Editing a minibinder against FliH from Liquorilactobacillus

The surface covered by the binder was a largely helical, hydrophobic face of the target, with a short stretch of strand alongside and polar residues around the rim. The target was a FliH/HrpE domain-containing flagellar assembly protein from Liquorilactobacillus, and the 64-residue minibinder laid two helices against it. All structures and effects on binding described here were computational estimates, untested by experiment.

Target sequence: MKSSAKSILKQAAVAESGQAKAIITKQPLKKTSAAETEKLWLEDGTLNPQTKLISPEKQIELKSVRQQIIDQAKKDAERLKQQGYQAGEAAGQKAGYQAGYQKGLSAGQQAAEKITAQAEKNMQTAMTTTQKYVLERKRELMQFVIKMAETLVKKELDQDPTAINAILQPILLQMQQPEQLLIIRAHPRYHQQLERQMKLEKQKLPGFRYLILDDADKSAYQVSVESDEGLTSFDLGQELERFLQQAEKQVI

Starting binder sequence: MSGITIIIIILKFIIPTAKEVLDDLSDDDEDDEEFKIGIEVLIELFESALKKYKKREKEEKRRR

Modelled complex:
């Protein structure tokens, strides 16, 4: 490097890829005069003290020129340092901004997806819960309506013994042999009404035979009819419970 | 507000329901035959009650 100091200043340059491709000024010219062949400069770049052949004014001027070259080189070096620092800071800020933006975007998208998924799940749960609530209320209403109907029918049977005919009529309509013996077991309170009704049936069909057996162990809401075709039993409470179970299958 | 009116509403809901239950059973199983008879008895009881309460409602309106 020493022998190529001009080469270093000329090309090594601080080889920066910036816009400031400063080229250090070369040693431009060698002054050759036979009377003045002594070295003007020492190897350290200082002026040879043997330059007394050069006027004092010239020596001062050369030192000033040398100093101006050094000062300009220092200014150029400082400017290149500042440009490198600013470029590095700008690149770092840009890279940091872009990295932070992408990270924030990704995190925001992921958070939004989680919020959306949770909202959809909550909505589906609310819909299912509402449907279940509505079905339970319909079921409770059906049970209430059937209980009210039971109370009404029991009250009717308690107040009017002729209401027993509504129980008998469907049973009698199912019978295929009109001249068989019917054995009717019911609460004693119905005996007179049953006799009256069976006498009417006998007038329609003179071969018709019947026997009314009072059974105090039966409730006022139970009737049994026995014939050659078999035994048919009616219990208001049991029939309403079967009805409720079947009706609930249709509502649900 | 009449208790009679509430009873009529109850009977008007339950009778068609019972008829639908009966229709659902009509084509099927011999085991359902006793159940069909029971449902027919219930329908007859409900219709008889409805007829009586409609008559009572009509009489109550004529007094007012």
């Amino acid at each position: 490097m020493k022998s190529s100091a001009k080469s270093i200043l000329k090309q090594a340059a601080v080889a920066e890829s910036g816009q400031a491709k400063a080229i250090i000024t070369k040693q431009p010219l060698k002054k050759t005069s036979a009377a003045e062949t002594e070295k003007l400069w020492l190897e350290d770049g200082t002026l040879n003290p043997q330059t007394k052949l050069i006027s004092p004014e010239k020596q001062i001027e050369l030192k000033s020129v040398r100093q101006q070259i050094i000062d300009q080189a220092k200014k150029d070096a400082e400017r290149l340092k500042q440009q490198g620092y600013q470029a590095g800071e700008a690149a770092g800020q840009k890279a940091g901004y872009q990295a932070g933006y992408q990270k924030g975007l990704s995190a925001g998208q992921q958070a939004a997806e989680k919020i959306t998924a949770q909202a959809e799940k909550n909505m589906q749960t609310a819909m299912t819960t509402t449907q279940k609530y509505v079905l339970e209320r319909k079921r409770e209403l059906m049970q209430f309506v059937i209980k009210m109907a039971e109370t009404l029918v029991k009250k009717e049977l308690d107040q009017d013994p002729t209401a027993i005919n509504a129980i008998l009529q469907p049973i009698l309509l199912q019978m295929q042999q009109p001249e068989q013996l019917l054995i009717i077991r019911a609460h004693p309170r119905y005996h007179q009404q049953l006799e009256r009704q069976m006498k009417l049936e006998k007038q329609k069909l003179p071969g018709f035979r019947y026997l009314i057996l009072d059974d105090a162990d039966k409730s006022a809401y139970q009737v049994s009819v026995e014939s050659d075709e078999g035994l048919t039993s009616f219990d208001l409470g049991q029939e309403l419970e079967r009805f409720l179970q079947q009706a609930e299958k249709q509502v649900i | 507000m009449s208790g009679i009116t509430i009873i009529i509403i109850i009977l008007k809901f339950i009778i068609p329901t019972a008829k639908e239950v009966l229709d659902d059973l009509s084509d099927d199983d011999e085991d359902d035959e006793e159940f069909k008879i029971g449902i027919e008895v219930l329908i007859e009881l409900f219709e008889s009650a409805l007829k009586k309460y409609k008559k009572r409602e009509k009489e109550e309106k004529r007094r007012r």

Each step edited the baseline, meaning the best design up to that point, and was compared with it. Residues numbered up to 64 belong to the binder, and those above 140 belong to the target.

The first step was T17A, at a first-helix threonine that rested on the target's F243. What T17A produced was weaker predicted binding. No reliable bound structure emerged, so new contacts could not be read, but alanine may have been too short to cover the aromatic ring. The starting design remained the baseline.

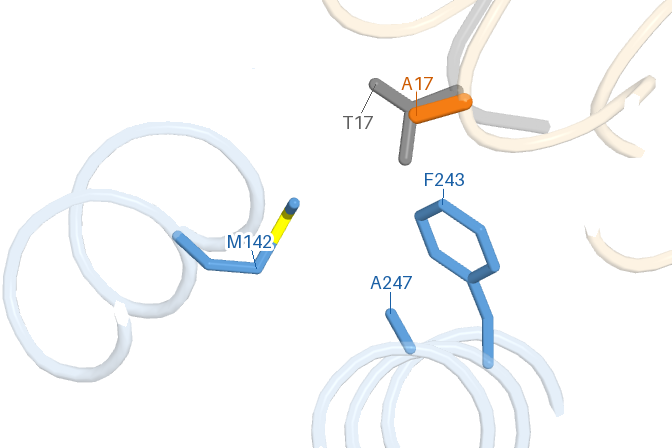
T17A beside target M142, F243 and A247, with the old side chain gray, the new one orange and target residues blue. Dashes in these pictures mark polar contacts in a single prediction; the discussion ignores those that don't recur across predictions.

The second step combined I7V and V21L in the first helix. I7 lay against the target's L152, and V21 against F243, Q246 and A247. These edits weakened predicted binding and were dropped. The model could not place the binder with confidence, and the loss could not be divided between shortening one side chain and lengthening the other.

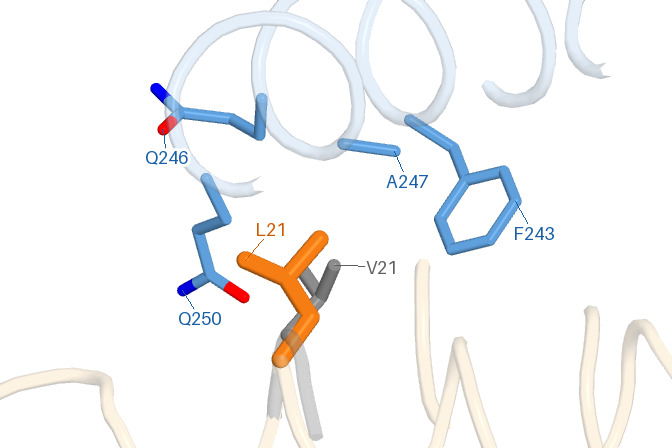
V21L beside target F243, Q246, A247 and Q250.

Next came I14S and F35M. I14 touched the target's V145, I146 and F243, while F35, on the second helix, touched R242 and Q246. Predicted binding with the pair worsened, and neither was kept. The bound position was uncertain. A small polar serine seemed ill suited to hydrophobic neighbors, although losing the ring at 35 could also have mattered.

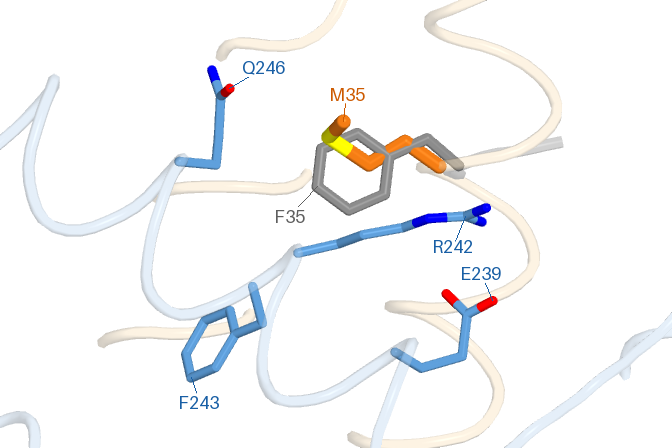
F35M beside target E239, R242, F243 and Q246.

The fourth step made V41M and L42W in the second helix. V41 met the target's I167, P170 and F234, and L42 sat among F234, E239, L240 and F243. With both installed, the design was predicted to be an inferior binder and was set aside. It gave no dependable complex, perhaps because adjacent, larger side chains overfilled the space around F234.

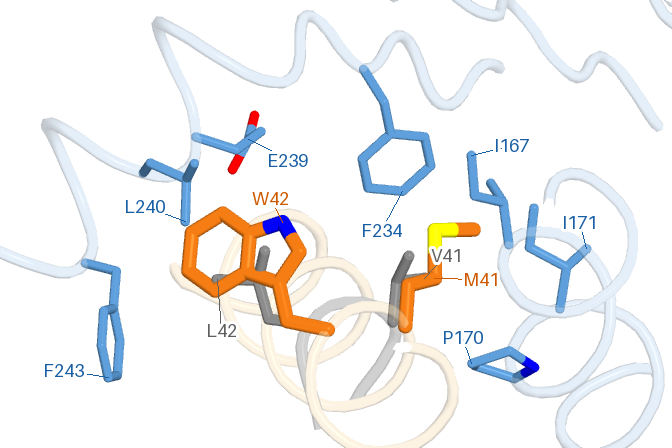
L42W and V41M beside target I167, P170, F234, L240 and F243.

L42I then changed only the leucine nestled against the target's F234, E239, L240 and F243. The result was weaker predicted binding, again without a trustworthy placement, and leucine stayed. Isoleucine is the same size but branches closer to the backbone, so this site probably depended on shape as well as hydrophobicity.

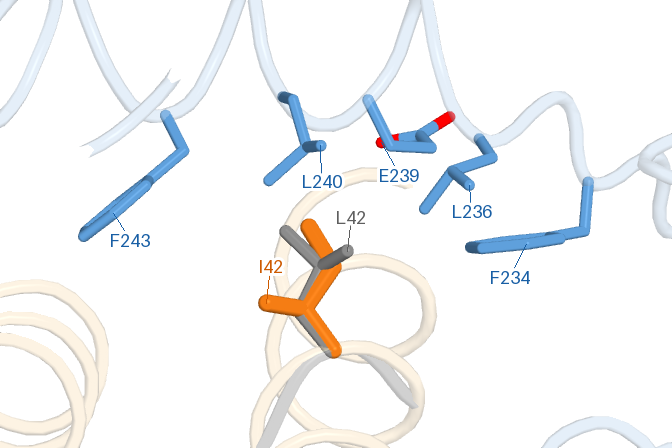
L42I beside target F234, L236, E239, L240 and F243.

The sixth step paired I10W with L45W. I10 touched the target's M148, and L45 lay among V153, A166, I167 and F234. The two tryptophans weakened predicted binding and were discarded. No credible bound arrangement was found. Crowding at the well-surrounded position 45 was plausible, though neither edit was tested alone.

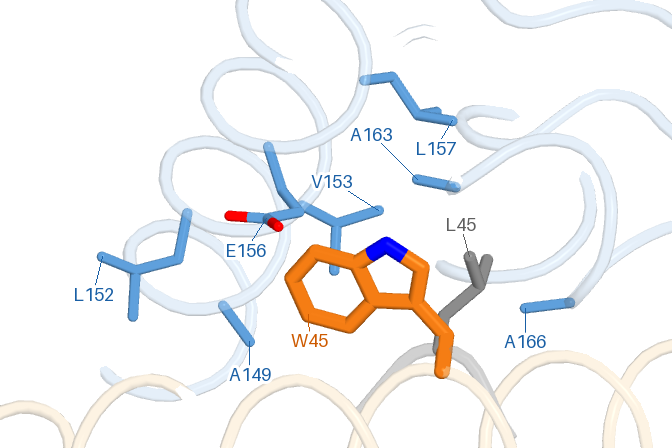
L45W, laid onto the baseline's pose, beside target L152, V153, L157, A163 and A166.

L45M followed, at the same leucine between the target's V153, A166, I167 and F234. Predicted binding with L45M held about level. Methionine kept those neighbors and reached L157, while binder F35 and the backbone of I39 picked up E239. The site apparently tolerated a flexible chain of similar volume without rewarding it, and the baseline kept leucine.

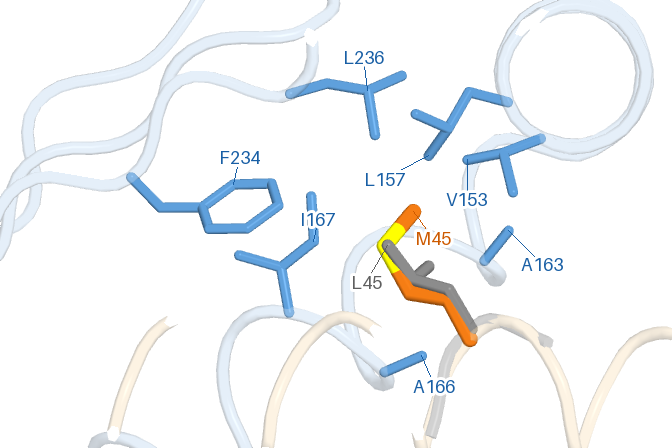
L45M beside target V153, L157, A166, I167 and F234.

The eighth step introduced F46W and Y53W in the second helix. F46 rested on the target's A149 and V153, whereas Y53 only grazed L152. With these installed, the design was predicted to be a superior binder, and it became the baseline. W46 kept the old contacts, extended to L240 and F243, and hydrogen-bonded to the backbone of A149. W53 merely brushed L152 and K155.

Elsewhere, binder L11 reached L152, I14 shifted from V145 and I146 to A149, I39 left F243, and E34 hydrogen-bonded to the backbone of S233. The contacts pointed to W46, whose indole offers a broader face than phenylalanine and an NH donor, but this step did not separate the edits.

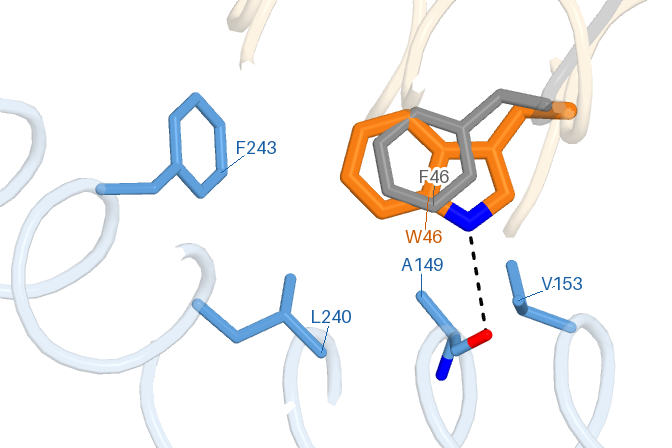
F46W beside target A149, V153, L240 and F243.

The ninth step made D24S and W46F. D24 hydrogen-bonded to the target's Q250, and W46 spanned A149, V153, L240 and F243. What the pair produced was weaker predicted binding, so the baseline stood. S24 still bonded to Q250, but F46 lost L240, F243 and the bond to the A149 backbone, and the new contacts of L11, I14 and E34 disappeared. Since W53 was still present, this supported a role for W46, although D24S could have contributed.

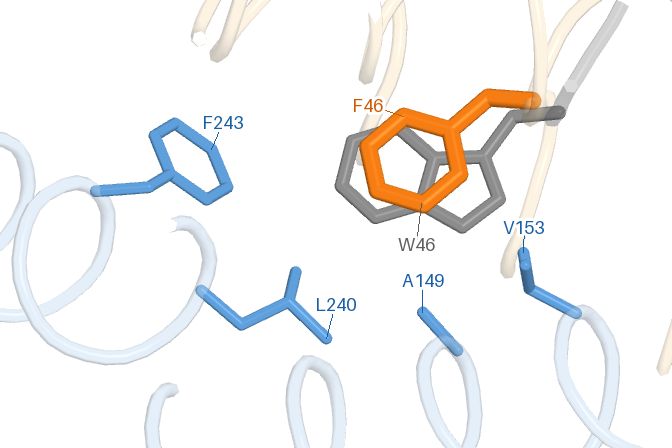
W46F beside target A149, V153, L240 and F243.

F35L altered a phenylalanine that by then covered the target's E239, R242, F243 and Q246. This edit weakened predicted binding and was not retained. Leucine kept only R242 and Q246. Binder I37 also lost P170 and I171, and E34 traded its bond to S233 for a salt bridge with R242. The broad ring probably spanned this stretch of target helix better than leucine could.

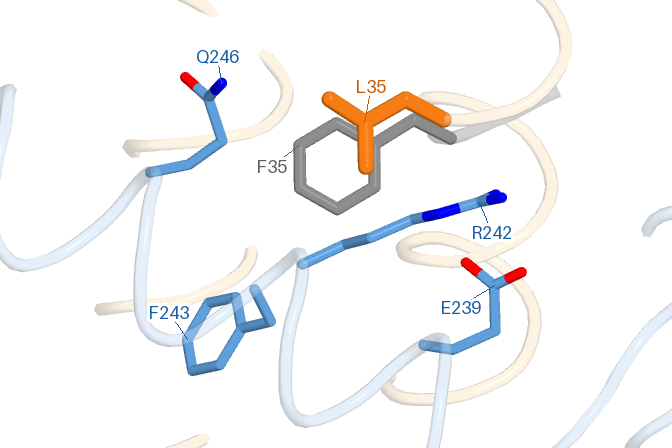
F35L beside target E239, R242, F243 and Q246.

The eleventh step combined I37L and K52Y. I37 touched the target's P170, I171, Q174 and T232, while K52, near the far end of the same helix, formed salt bridges with E156 and D160. Predicted binding worsened sharply, and both edits were dropped. The complex could not be modeled with confidence. Removing a positive charge beside acidic residues was a likely cost, but the change of shape at 37 could not be excluded.

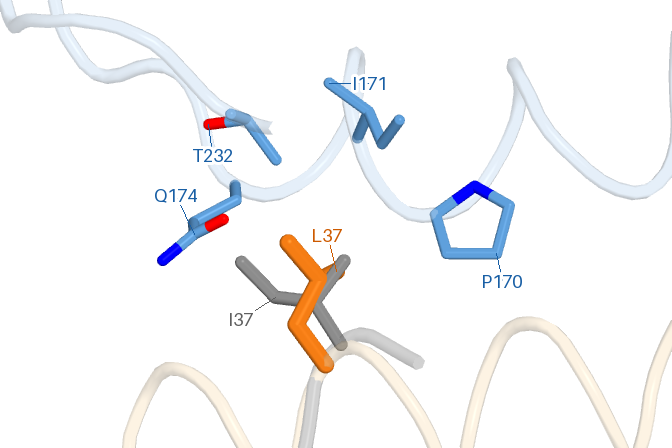
I37L beside target P170, I171, Q174 and T232.

L25V and G38D came next. L25 had only marginal contact with the target's Q246, as did G38 with F234 and E239. With these installed, the design was predicted to be a far inferior binder and was discarded. It had no reliable placement. Glycine may have allowed a close approach that aspartate obstructed, while also bringing negative charge near E239, although L25V was not tested separately.

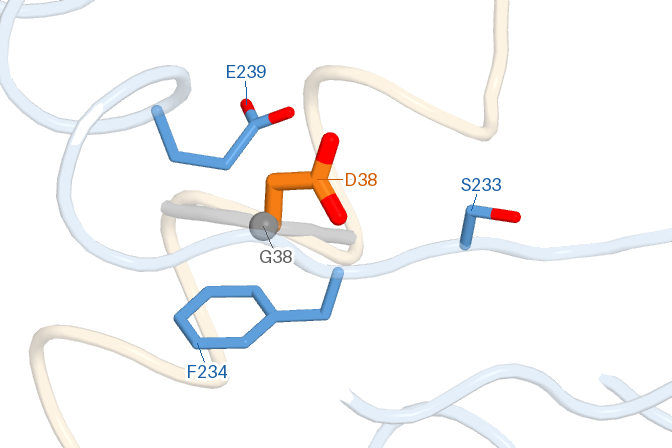
G38D beside target S233, F234 and E239.

The thirteenth step was V41I, at the valine facing the target's I167, P170 and F234. What V41I produced was tighter predicted binding, and it entered the baseline. Isoleucine retained those contacts and added I171. It keeps valine's branching near the backbone while adding one carbon, which probably filled a small hydrophobic gap without disturbing the fit.

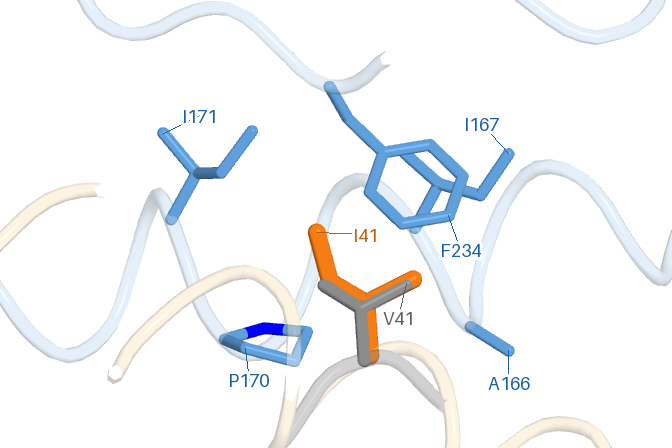
V41I beside target I167, P170, I171 and F234.

E20I replaced a first-helix glutamate that just skimmed the target's Q250. The edit weakened predicted binding and was left out. Isoleucine made similarly little contact, while binder E34 lost its packing on S233 and I37 lost T232. The hydrophobic side chain found nothing to bury itself against, but the local contacts did not explain the decline.

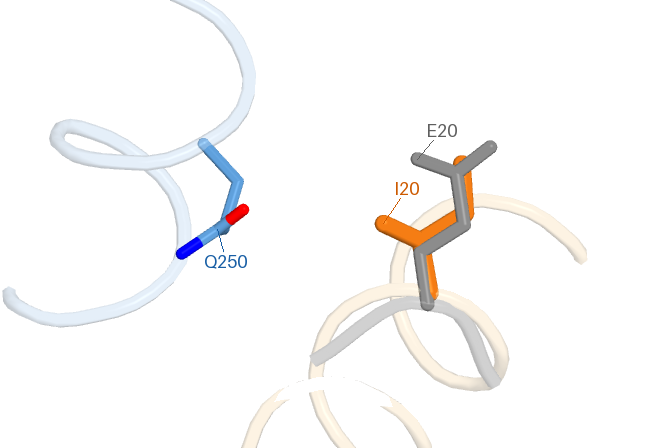
E20I beside target Q250.

V21L was then made alone, at the valine set against the target's F243, Q246 and A247. Predicted binding with V21L worsened greatly, and valine stayed. Leucine kept F243 and Q246 but lost A247, while binder I14 gained V145 and E34 lost packing on S233. Compact valine seemed to fit a shallow recess that leucine could not, which might also have accounted for the result with I7V and V21L together.

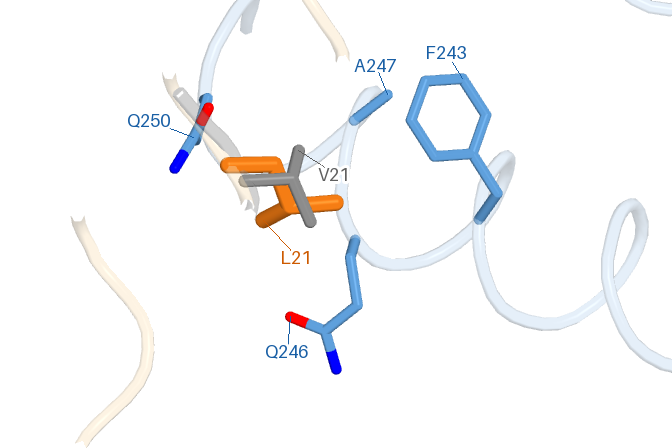
V21L beside target F243, Q246, A247 and Q250.

The sixteenth step paired E44N with A49L in the second helix. E44 lay at the fringe of the target's A166 and P170, and A49 scarcely reached E156. With both installed, the design was predicted to be a superior binder and became the baseline. N44 packed against A166 and P170 and hydrogen-bonded to Q169 and the A166 backbone. L49 settled onto L152, V153 and E156.

Binder E40 also gained a bond to Q174 and L45 regained I167, while E34 lost S233 and I37 lost P170. Unlike charged glutamate, asparagine can donate a hydrogen bond to a backbone carbonyl, and leucine covers hydrophobic surface beyond alanine's reach. Either or both could have supplied the gain.

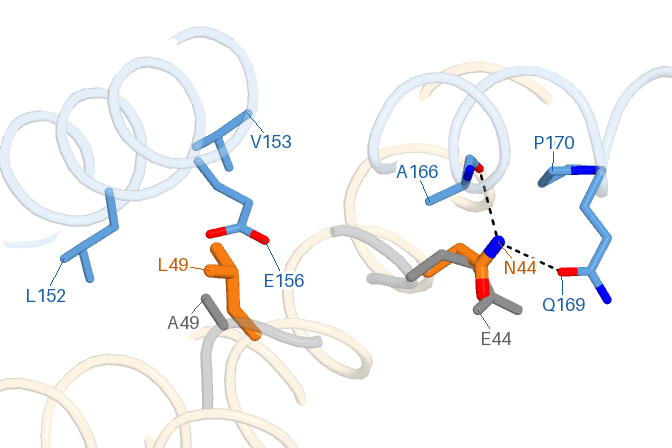
E44N and A49L beside target L152, V153, E156, A166, Q169 and P170.

E20A returned to the glutamate at 20, which now hydrogen-bonded to the target's Q250 through its own backbone. The outcome was essentially unaltered predicted binding, and the baseline kept glutamate. Alanine preserved the bond, which needed no side chain. The earlier loss with E20I therefore probably reflected something about isoleucine, such as its bulk or lower helix preference, more than the missing charge.

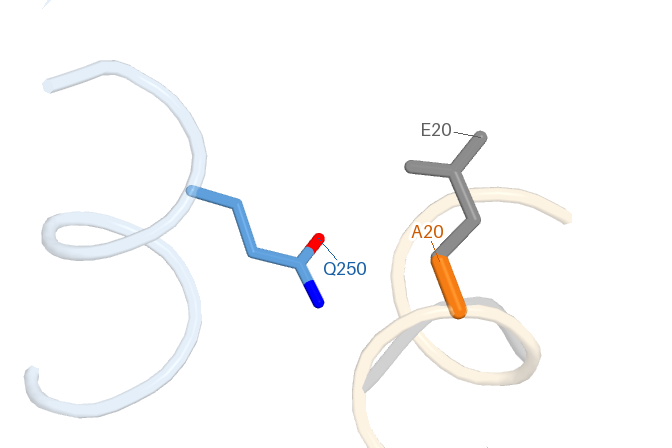
E20A beside target Q250.

The eighteenth step made T17V and L42F. T17 rested on the target's F243, and L42 on F234, E239 and L240. Together the edits greatly weakened predicted binding and were dropped. V17 touched M142 instead of F243, F42 added L236 to the old neighbors, and binder I14 gained V145 and I146. The extra contacts may have reflected a displaced binder more than a better fit. Both positions had responded poorly to earlier edits, so neither could be singled out.

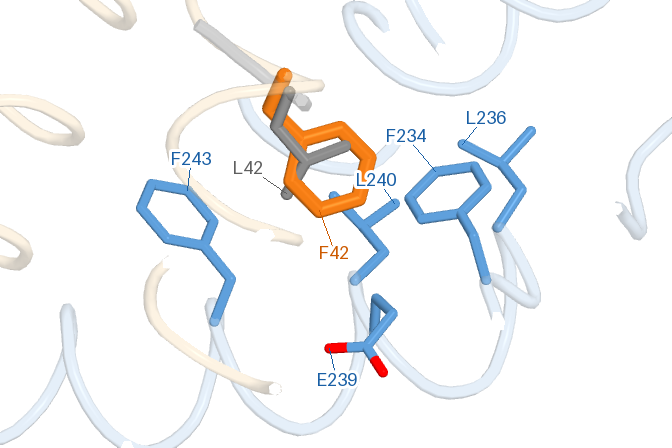
L42F beside target F234, L236, E239, L240 and F243.

The best design overall was the baseline from the sixteenth step, carrying V41I, E44N, F46W, A49L and Y53W, all in the second helix. It was predicted to bind far better than the starting design, and its interface was modeled with confidence.

Final binder sequence: MSGITIIIIILKFIIPTAKEVLDDLSDDDEDDEEFKIGIEILINLWESLLKKWKKREKEEKRRR

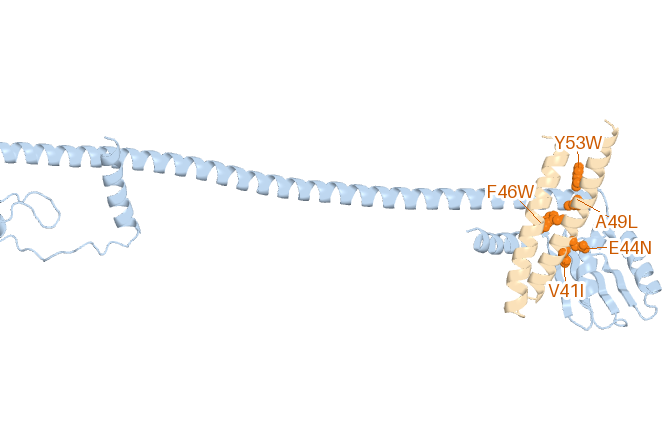
The whole final complex, with the target pale blue, the binder pale orange and side chains that differ from the start as orange spheres.

For this target, the predictions favored a closely fitted hydrophobic core. On the binder's second helix, that meant isoleucine at 41 against I167, P170, I171 and F234, leucine at 42 against F234 and L240, and leucine or methionine at 45. Tryptophan was favored at 46, bridging A149 and V153 to L240 and F243, and leucine at 49 covered L152 and V153, though each arrived with another edit. The target's F243 was surrounded by binder I14, T17, A18, V21, F35 and I39, with compact valine preferred at 21 and an aromatic ring at 35.

Around the rim, the favored design used polar partners: N44 for Q169 and the A166 backbone, E40 for Q174, D24 for Q250, and K52 for the acidic E156 and D160. The predictions argued against alanine at 17, isoleucine at 20 or 42, and leucine at 21 or 35. Less certainly, because the edits came in pairs, they discouraged aromatic bulk at 42 or 45, serine at 14, aspartate in place of G38, and loss of the positive charge at 52.